The target is a DUF6221 family protein from an uncultured Jatrophihabitans species, and the sequence used may be just one domain of it. Its site is a mostly helical surface where acidic and basic side chains lie among small hydrophobic patches. All structures and binding effects here are computed predictions, and none is measured.

Target: MVEPAAATGHPLPWARKDIVSASVTPSTLDELVGFLLARLDDDDAAIAGLHDGDERERRQAEARSHRAVVASAQQLLELRGQPNEKAVRDLAQSILRSLATPYAAHPAFREEWHAATR

Starting antibody Fv: VH: EVQLQQSGAELVRPGASVKLSCTASGFTFEGNLVHWVKQRPEQGLEWIGRIYPKEGDTRYAPKFQDKATITADTSSNTAYLQLSSLTSEDTAVYYCTRRTVRGYERKIYWGQGTTLTVSS VL: DIQMTQTTSSLSASLGDRVTISCRASQDITNALNWYQQKPDGTVKLLIYYADTLESGVPSRFSGSGSGTDYSLTISNLEQEDIATYFCQQTLQLPYTFGGGTKVEIK

Backbone model:
């Protein structure tokens, strides 16, 4: 029988939809972007050390894609004066949290950055 | 008001060390990267390195690995660039730069630059 | 290291001109490129990120284009305040190298 995390006495903030929605602020988004960029820099350094040229090229292509998605999400977060701007910003936040998922074990990862459970 | 305020001009002798500062005001400092950039007269910009103040983690261009040390003090919202074993090649303007939030708008800000002159 | 080249170090143009500044990378950088403006007083700001996306607050007369190794910054209608030096920077991989700059002057 697998024990749920709640049995440890520590609630899982991301397990409550209202907590995830209520905790996202402009400074929290700045921290999430900073975290992702630091992790992408970590990945760049690791990729540079790879000996297998085919694997290195594939990993570089993946890293390029991730940076492009971060850039697009940042542009969406800056939209103002549009009728649907809140929905667009919520989507951009969700995309950024999804990109952070591979780094969830990193010591600087914050629990509120988990992607929404579905 | 969001600002990156850099320390004043420095005149130092070859062989010495210097520590330049970059203080953030008007925003939360630790949550994003701070970069340092060198600009010599008649030359372009050179990326020195960056720090993630929340972790103290640094990355450097290979050229500056043995020249520069980047640190940060999150309690004073200040990043530092220390340059060692100064030579005339270190005479330059040094900038700090980072992305930060103003309202809901995220922008990249640059400090005003610090002029370092090595030698007389 | 990825080398960034701006072959034109300075150019002169008249007010109202369309100005195009070129930047070439030594390898494919897949649009991981920023454009910066440095005014004569030394102040620097980001104009364009990811090759073609305007930073917030940048006038729409600025645009970026290109792909692969070749990129351009265009000012569609040069104004007095656009007198500056323009730098490209690749942001694909460490170290994040800059081009040598292109100074724009009024003739």
């Amino acid at each position: 029988m697998v024990e749920p995390a709640a049995a440890t006495g520590h609630p899982l903030p991301w397990a409550r939809k209202d907590i995830v929605s209520a905790s996202v602020t402009p400074s929290t988004l700045d921290e999430l972007v900073g975290f992702l960029l630091a992790r992408l820099d970590d990945d760049d350094a690791a990729i540079a050390g790879l000996h297998d040229g085919d694997e290195r090229e594939r990993r570089q292509a993946e890293a390029r894609s991730h940076r492009a998605v971060v850039a697009s999400a940042q542009q969406l977060l800056e939209l103002r004066g549009q009728p649907n701007e809140k929905a667009v910003r919520d989507l951009a936040q969700s995309i950024l949290r999804s990109l952070a998922t591979p780094y969830a074990a990193h010591p600087a990862f914050r629990e509120e950055w988990h992607a929404a459970t579905r | 008001e969001v600002q990156l305020q850099q320390s004043g001009a420095e005149l130092v002798r070859p062989g010495a060390s210097v520590k330049l500062s970059c203080t953030a005001s008007g925003f939360t400092f630790e949550g994003n990267l701070v970069h340092w950039v060198k600009q010599r007269p008649e030359q372009g910009l050179e990326w020195i390195g960056r720090i993630y103040p929340k972790e103290g983690d640094t990355r450097y261009a290979p050229k500056f690995q043995d020249k520069a040390t980047i640190t940060a003090d999150t309690s004073s919202n200040t990043a530092y660039l220390q340059l060692s074993s100064l030579t005339s090649e270190d005479t330059a303007v040094y900038y700090c730069t980072r992305r930060t939030v103003r309202g809901y708008e995220r922008k990249i800000y640059w400090g005003q630059g610090t002029t370092l002159t090595v030698s007389s | 290291d990825i080398q960034m080249t701006q072959t034109t170090s300075s150019l002169s143009a008249s007010l109202g001109d369309r100005v195009t500044i070129s930047c070439r990378a030594s390898q494919d950088i897949t649009n991981a490129l920023n454009w910066y403006q440095q005014k004569p007083d030394g102040t620097v700001k980001l104009l364009i990120y990811y090759a073609d996306t305007l930073e917030s607050g940048v006038p729409s007369r600025f645009s970026g284009s290109g792909s692969g190794t070749d990129y351009s910054l265009t000012i569609s209608n040069l104004e007095q305040e656009d007198i500056a030096t323009y730098f490209c920077q690749q942001t694909l991989q460490l170290p994040y190298t800059f081009g040598g700059g292109t100074k724009v002057e009024i003739k």

Numbering is sequential along each chain and follows no antibody scheme. At the start, heavy Asn32 and Arg98 engage target Asp30, while heavy Arg50 and Arg59 form salt bridges with target Asp41 and Asp42, respectively. Heavy Leu33 and Tyr52 cover the helix between these acids. Light Tyr96 hydrogen bonds to target Asp41 and Arg67.

Round 1 changes light threonine 53 to serine, and predicted binding is about the same. In CDR-L2, the threonine only grazes target Gln75, whereas serine rests against it and forms a hydrogen bond. Heavy Lys54 also gains a hydrogen bond to the backbone of target Ala108. Such bonds may do little more than replace bonds to water. The starting Fv remains the working design.

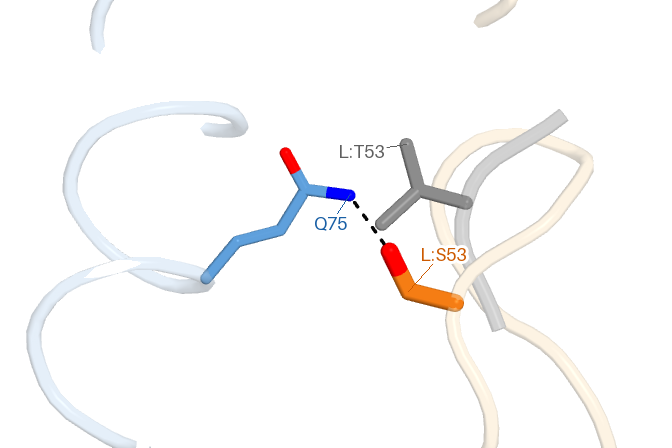
Light threonine 53 to serine beside target Gln75, with the old side chain gray, the new one orange and the target blue. These views use one predicted model apiece and draw its polar contacts as dashes; the text counts only contacts that most of the models share.

Round 2 combines heavy lysine 54 to phenylalanine with light threonine 30 to arginine, and the variant ranks far worse. Heavy Lys54 in CDR-H2 sits near the like charge of target Arg110, and light Thr30 in CDR-L1 has no consistent partner. Despite removing an apparent repulsion, the variant cannot be placed reliably on the target. The contacts do not explain why, and both substitutions are dropped.

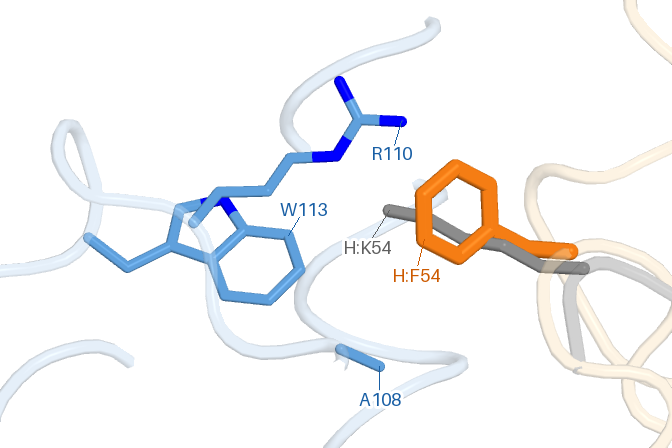
Heavy lysine 54 to phenylalanine, with target Ala108, Arg110 and Trp113.

In round 3, heavy leucine 33 to phenylalanine makes the Fv much less likely to bind, by the model. This CDR-H1 leucine lies against target Leu37 and Ala38, and no dependable pose emerges for its replacement. A rigid aromatic ring may be too bulky so close to the helix. Leucine stays.

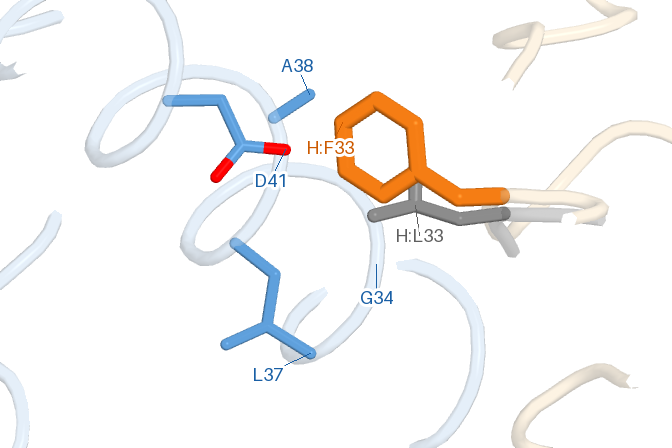
Heavy leucine 33 to phenylalanine, laid onto the earlier pose, with target Gly34, Leu37, Ala38 and Asp41.

Round 4 tries light tyrosine 49 to aspartate, and predicted binding is much weaker. The framework tyrosine makes only glancing contact with target Gln75 and Glu78, yet the variant has no convincing placement. Putting a carboxylate near target Glu78 is a plausible cause, as is losing the ring's support for nearby loops. The substitution is discarded.

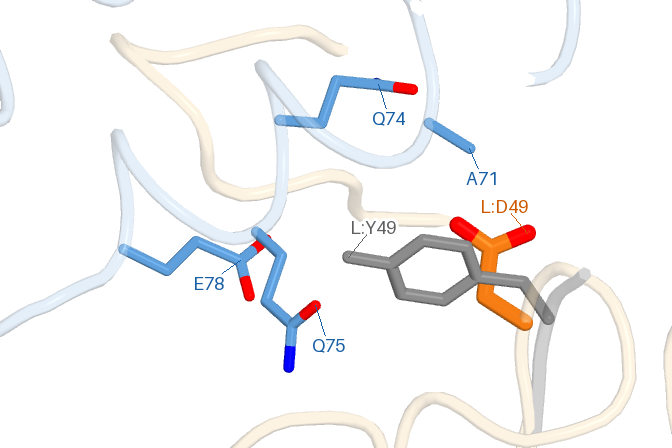
Light tyrosine 49 to aspartate, laid onto the earlier pose, with target Ala71, Gln74, Gln75 and Glu78.

Round 5 takes heavy arginine 102 to leucine, and the modelled interface improves. The CDR-H3 arginine has no lasting contact with the target, while leucine settles against target Leu29. The gain probably comes from exchanging a flexible, unpaired charge for a side chain that can bury hydrophobic surface. Heavy Leu102 enters the working design.

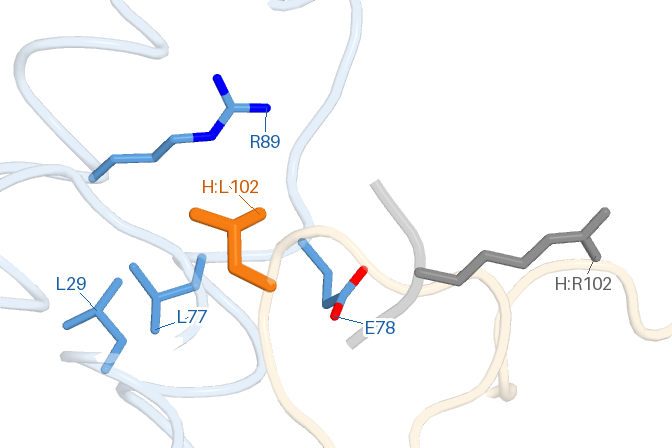
Heavy arginine 102 to leucine, with the old binder laid onto the new pose, near target Leu29, Leu77, Glu78 and Arg89.

Round 6 pairs heavy arginine 99 to lysine with heavy glycine 103 to serine, and the result is expected to be a much weaker binder. In the working design's CDR-H3, Arg99 hydrogen bonds to target Gln74 and Gly103 just brushes target Pro26. The variant's pose is uncertain. Lysine may miss that bond, or serine may restrict the loop's shape, but the effects cannot be separated. Neither is kept.

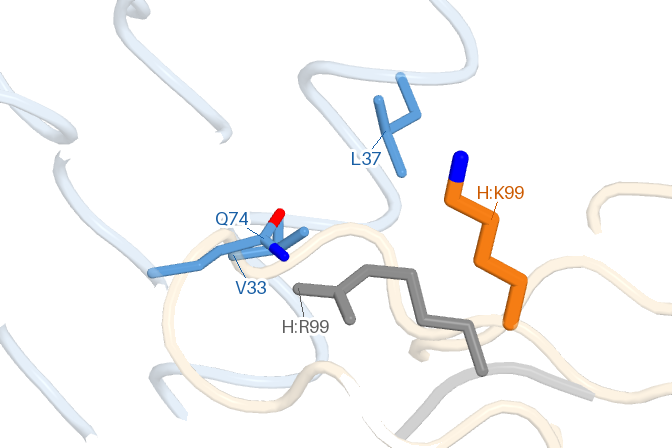
Heavy arginine 99 to lysine, laid onto the earlier pose, with target Val33, Leu37 and Gln74.

With heavy valine 101 to alanine in round 7, the design ranks worse. This CDR-H3 valine touches target Leu29, Asp30 and Val33, but alanine reaches only Asp30. The pose shifts, and heavy Arg99 loses its hydrogen bond to target Gln74. New contacts with target Gln75, Glu78 and Arg80 apparently fail to make up for the uncovered hydrophobic patch. Valine is retained.

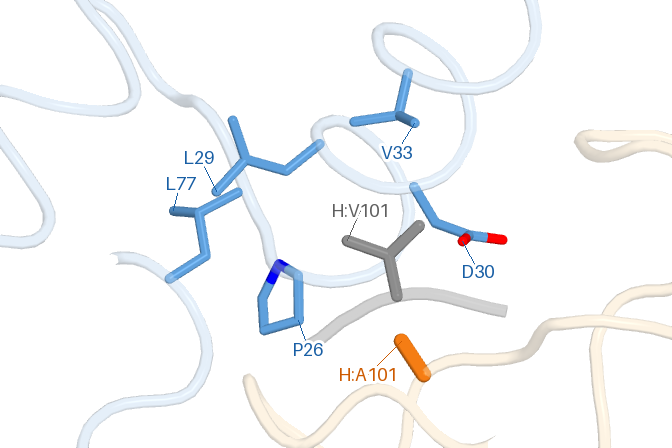
Heavy valine 101 to alanine, with target Pro26, Leu29, Asp30, Val33 and Leu77.

Round 8 changes heavy threonine 100 to serine, and predicted binding is far weaker. The threonine has only marginal contact with target Asp30, so its contacts do not explain why the variant lacks a reliable pose. Its branched side chain may help hold CDR-H3 in shape. The working design is unchanged.

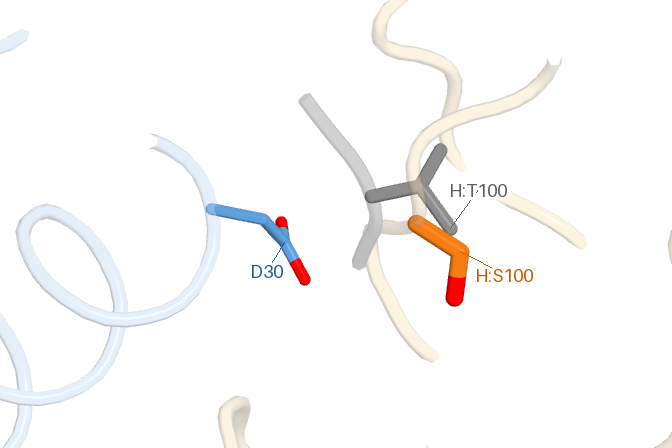
Heavy threonine 100 to serine beside target Asp30.

Round 9 introduces heavy asparagine 32 to arginine and heavy tyrosine 52 to tryptophan, and the pair ranks far worse. Heavy Asn32 in CDR-H1 hydrogen bonds to both the side chain and backbone of target Asp30 and lies against target Gly34. Heavy Tyr52 in CDR-H2 covers target Gly34, Phe35 and Ala38. No trustworthy complex is found, perhaps because either larger residue crowds the helix. Both are set aside.

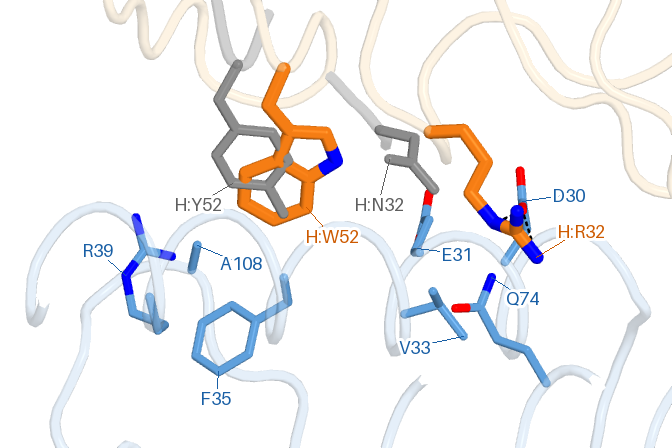
Heavy tyrosine 52 to tryptophan and heavy asparagine 32 to arginine, with target residues including Asp30, Val33, Phe35 and Arg39.

Round 10 tests heavy asparagine 32 to leucine, and by the model the Fv is far less likely to bind. Leucine is close to asparagine in size, but its side chain cannot hydrogen bond to target Asp30, and the variant finds no settled pose. This suggests that the position needs a compact polar group. Asparagine stays.

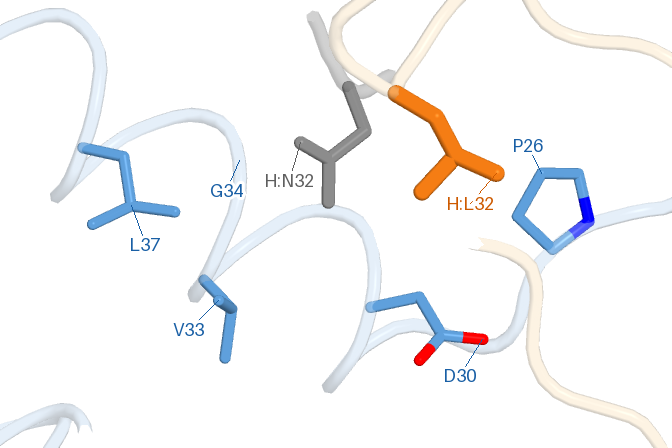
Heavy asparagine 32 to leucine, with target Pro26, Asp30, Val33, Gly34 and Leu37.

In round 11, heavy tyrosine 52 to tryptophan comes with heavy glutamate 55 to aspartate, and predicted binding is much weaker. Heavy Glu55 in CDR-H2 forms a salt bridge with target Arg39 and touches target Ala108. A shorter acid beside a larger ring may disturb that fit, although the variant's placement is too uncertain to tell. Neither substitution carries forward.

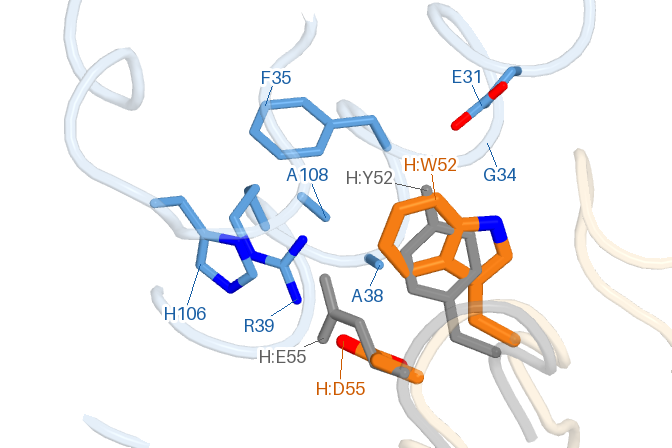
Heavy tyrosine 52 to tryptophan and heavy glutamate 55 to aspartate, with target residues including Phe35, Ala38, Arg39 and Ala108.

Round 12 makes heavy tyrosine 52 to tryptophan alone, and the modelled interface deteriorates. Tryptophan keeps target Gly34 and Phe35 but trades Ala38 for Ala108. Salt bridges to target Glu31 and Arg39 appear, while heavy Asn32, Arg99 and Val101 lose interactions with target Gly34, Gln74 and Leu29, respectively. The larger ring seems to unsettle the other loops, so tyrosine remains. The loss is milder than in rounds 9 and 11, suggesting that the accompanying substitutions there add harm.

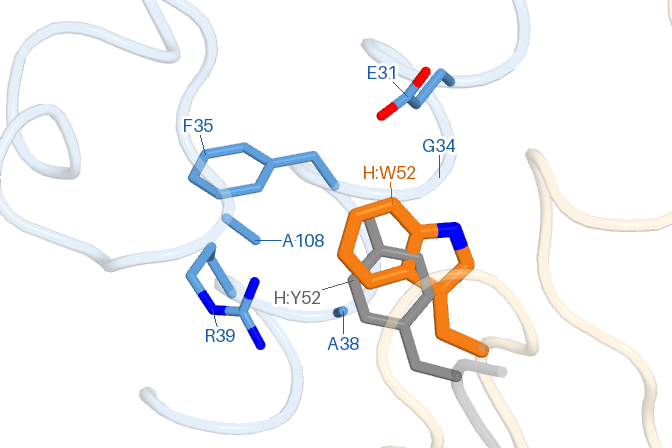
Heavy tyrosine 52 to tryptophan, with target residues including Gly34, Phe35, Ala38 and Ala108.

Round 13 combines light leucine 92 to isoleucine with light leucine 94 to phenylalanine, and the variant is expected to be a stronger binder. In CDR-L3, Ile92 preserves the contact with target Arg64 and the backbone hydrogen bond to target Arg67. Light Leu94 touches only target Asp41, whereas phenylalanine extends to Asp44 and Ala45 as well. Heavy Tyr104 gains contacts with target Gln74 and Leu77, and heavy Asp57 replaces heavy Glu55 as the partner of target Arg39. Broader coverage by the ring may help, but neither substitution is tested alone. Both join the working design.

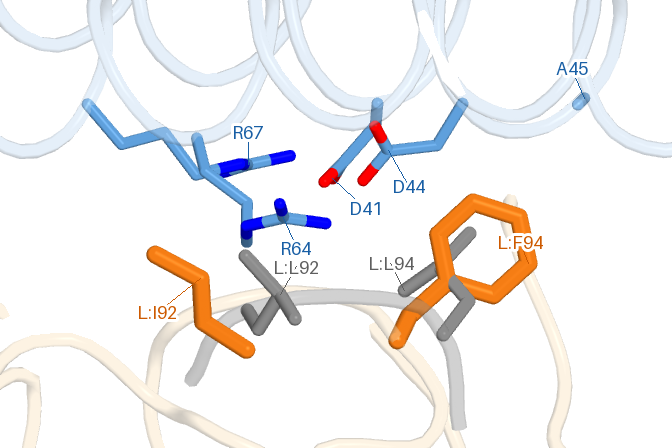
Light leucine 92 to isoleucine and light leucine 94 to phenylalanine, with target Asp41, Asp44, Ala45, Arg64 and Arg67.

Round 14 applies heavy leucine 33 to phenylalanine to the updated working design, and it ranks far worse. Here a pose is available, with the ring touching target Leu37 and Ala38 as leucine does. However, neighbouring heavy Asn32 loses its hydrogen bond to the backbone of target Asp30 and its close fit against target Asp30 and Gly34. New salt bridges to target Glu31 and Arg39 do not rescue it. The ring may push CDR-H1 off the helix, which would also fit round 3. Leucine is kept.

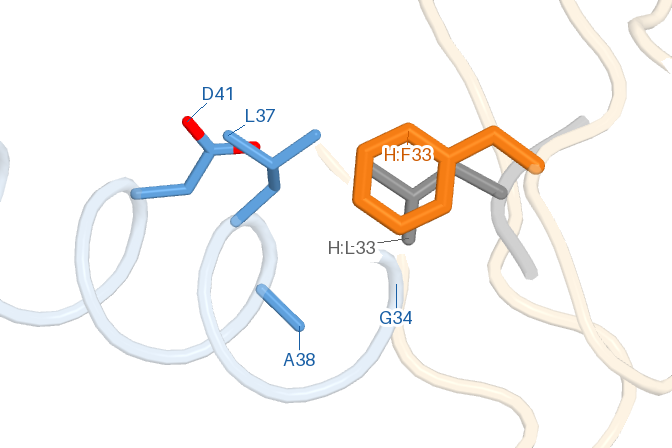
Heavy leucine 33 to phenylalanine, with target Gly34, Leu37, Ala38 and Asp41.

Round 15 brings heavy aspartate 57 to lysine together with light tyrosine 50 to glutamine, and predicted binding is far weaker. Heavy Asp57 in CDR-H2 lies near the like charge of target Asp42 but pairs with target Arg39, and light Tyr50 in CDR-L2 rests on target Ala71. The variant yields no credible pose. Repulsion from target Arg39, loss of the aromatic contact, or both could be responsible. The pair is dropped.

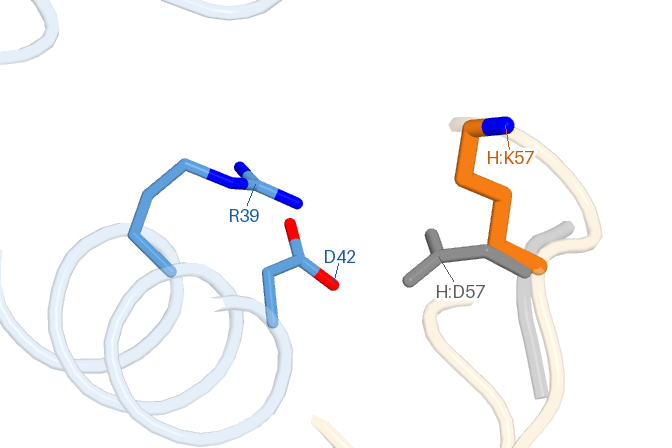
Heavy aspartate 57 to lysine, laid onto the earlier pose, with target Arg39 and Asp42.

Round 16 changes light alanine 32 to leucine, and the design ranks better. The CDR-L1 alanine makes no persistent contact, while leucine reaches target Arg67, Ala68 and Ala71, probably filling an empty space against that helix. Heavy Arg50 gains a hydrogen bond to the backbone of target Ala38 and a salt bridge with target Asp42, although light Phe94 loses touch with target Asp41. Light Leu32 is carried forward.

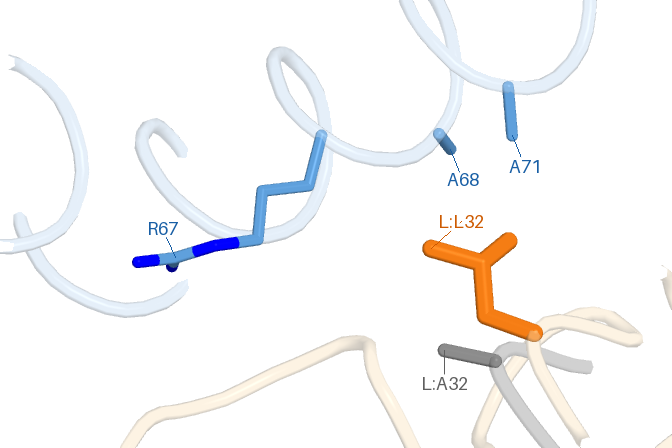
Light alanine 32 to leucine, with target Arg67, Ala68 and Ala71.

The best design overall carries heavy Leu102 with light Leu32, Ile92 and Phe94. It ranks far better than the starting Fv, and its interface is predicted with confidence.

Final design: VH: EVQLQQSGAELVRPGASVKLSCTASGFTFEGNLVHWVKQRPEQGLEWIGRIYPKEGDTRYAPKFQDKATITADTSSNTAYLQLSSLTSEDTAVYYCTRRTVLGYERKIYWGQGTTLTVSS VL: DIQMTQTTSSLSASLGDRVTISCRASQDITNLLNWYQQKPDGTVKLLIYYADTLESGVPSRFSGSGSGTDYSLTISNLEQEDIATYFCQQTIQFPYTFGGGTKVEIK

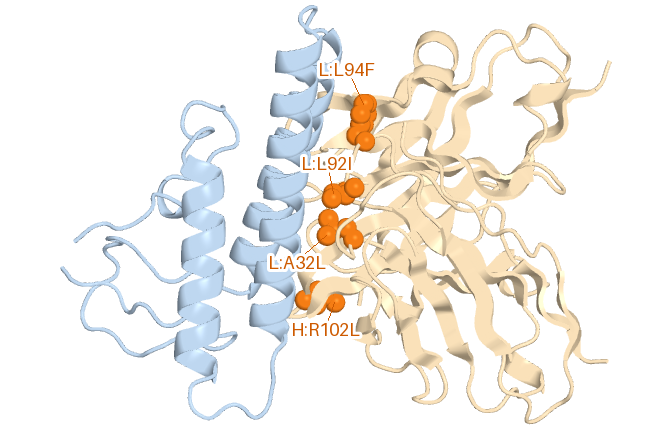
The whole final complex, with the target pale blue, the binder pale orange and the side chains that differ from the start as orange spheres.

Against this target, the predictions favor polar anchors along the acidic helix: heavy Asn32 and Arg98 at target Asp30, heavy Arg50 and Arg59 at target Asp41 and Asp42, and light Tyr96 between target Asp41 and Arg67. Around these anchors, size appears to matter. Leucine is preferred to phenylalanine at heavy 33, tyrosine to tryptophan at heavy 52, and valine to alanine at heavy 101.

They also favor hydrophobic side chains where a loop faces unused surface. Leucine suits light 32, opposite target Ala68 and Ala71, and light Ile92 and Phe94 are favored as a pair. Leucine is also preferred at heavy 102, although its contact with target Leu29 does not persist in the final complex, where heavy Val101 and Tyr104 cover that residue.

The predictions argue against removing the hydrogen bonding at heavy 32, adding bulk at heavy 33 or 52, trimming heavy Thr100 or Val101, and placing an acid at light 49 near target Glu78. Extra salt bridges are no guarantee of stronger predicted binding when the close fit around target Asp30 and Gly34 is lost.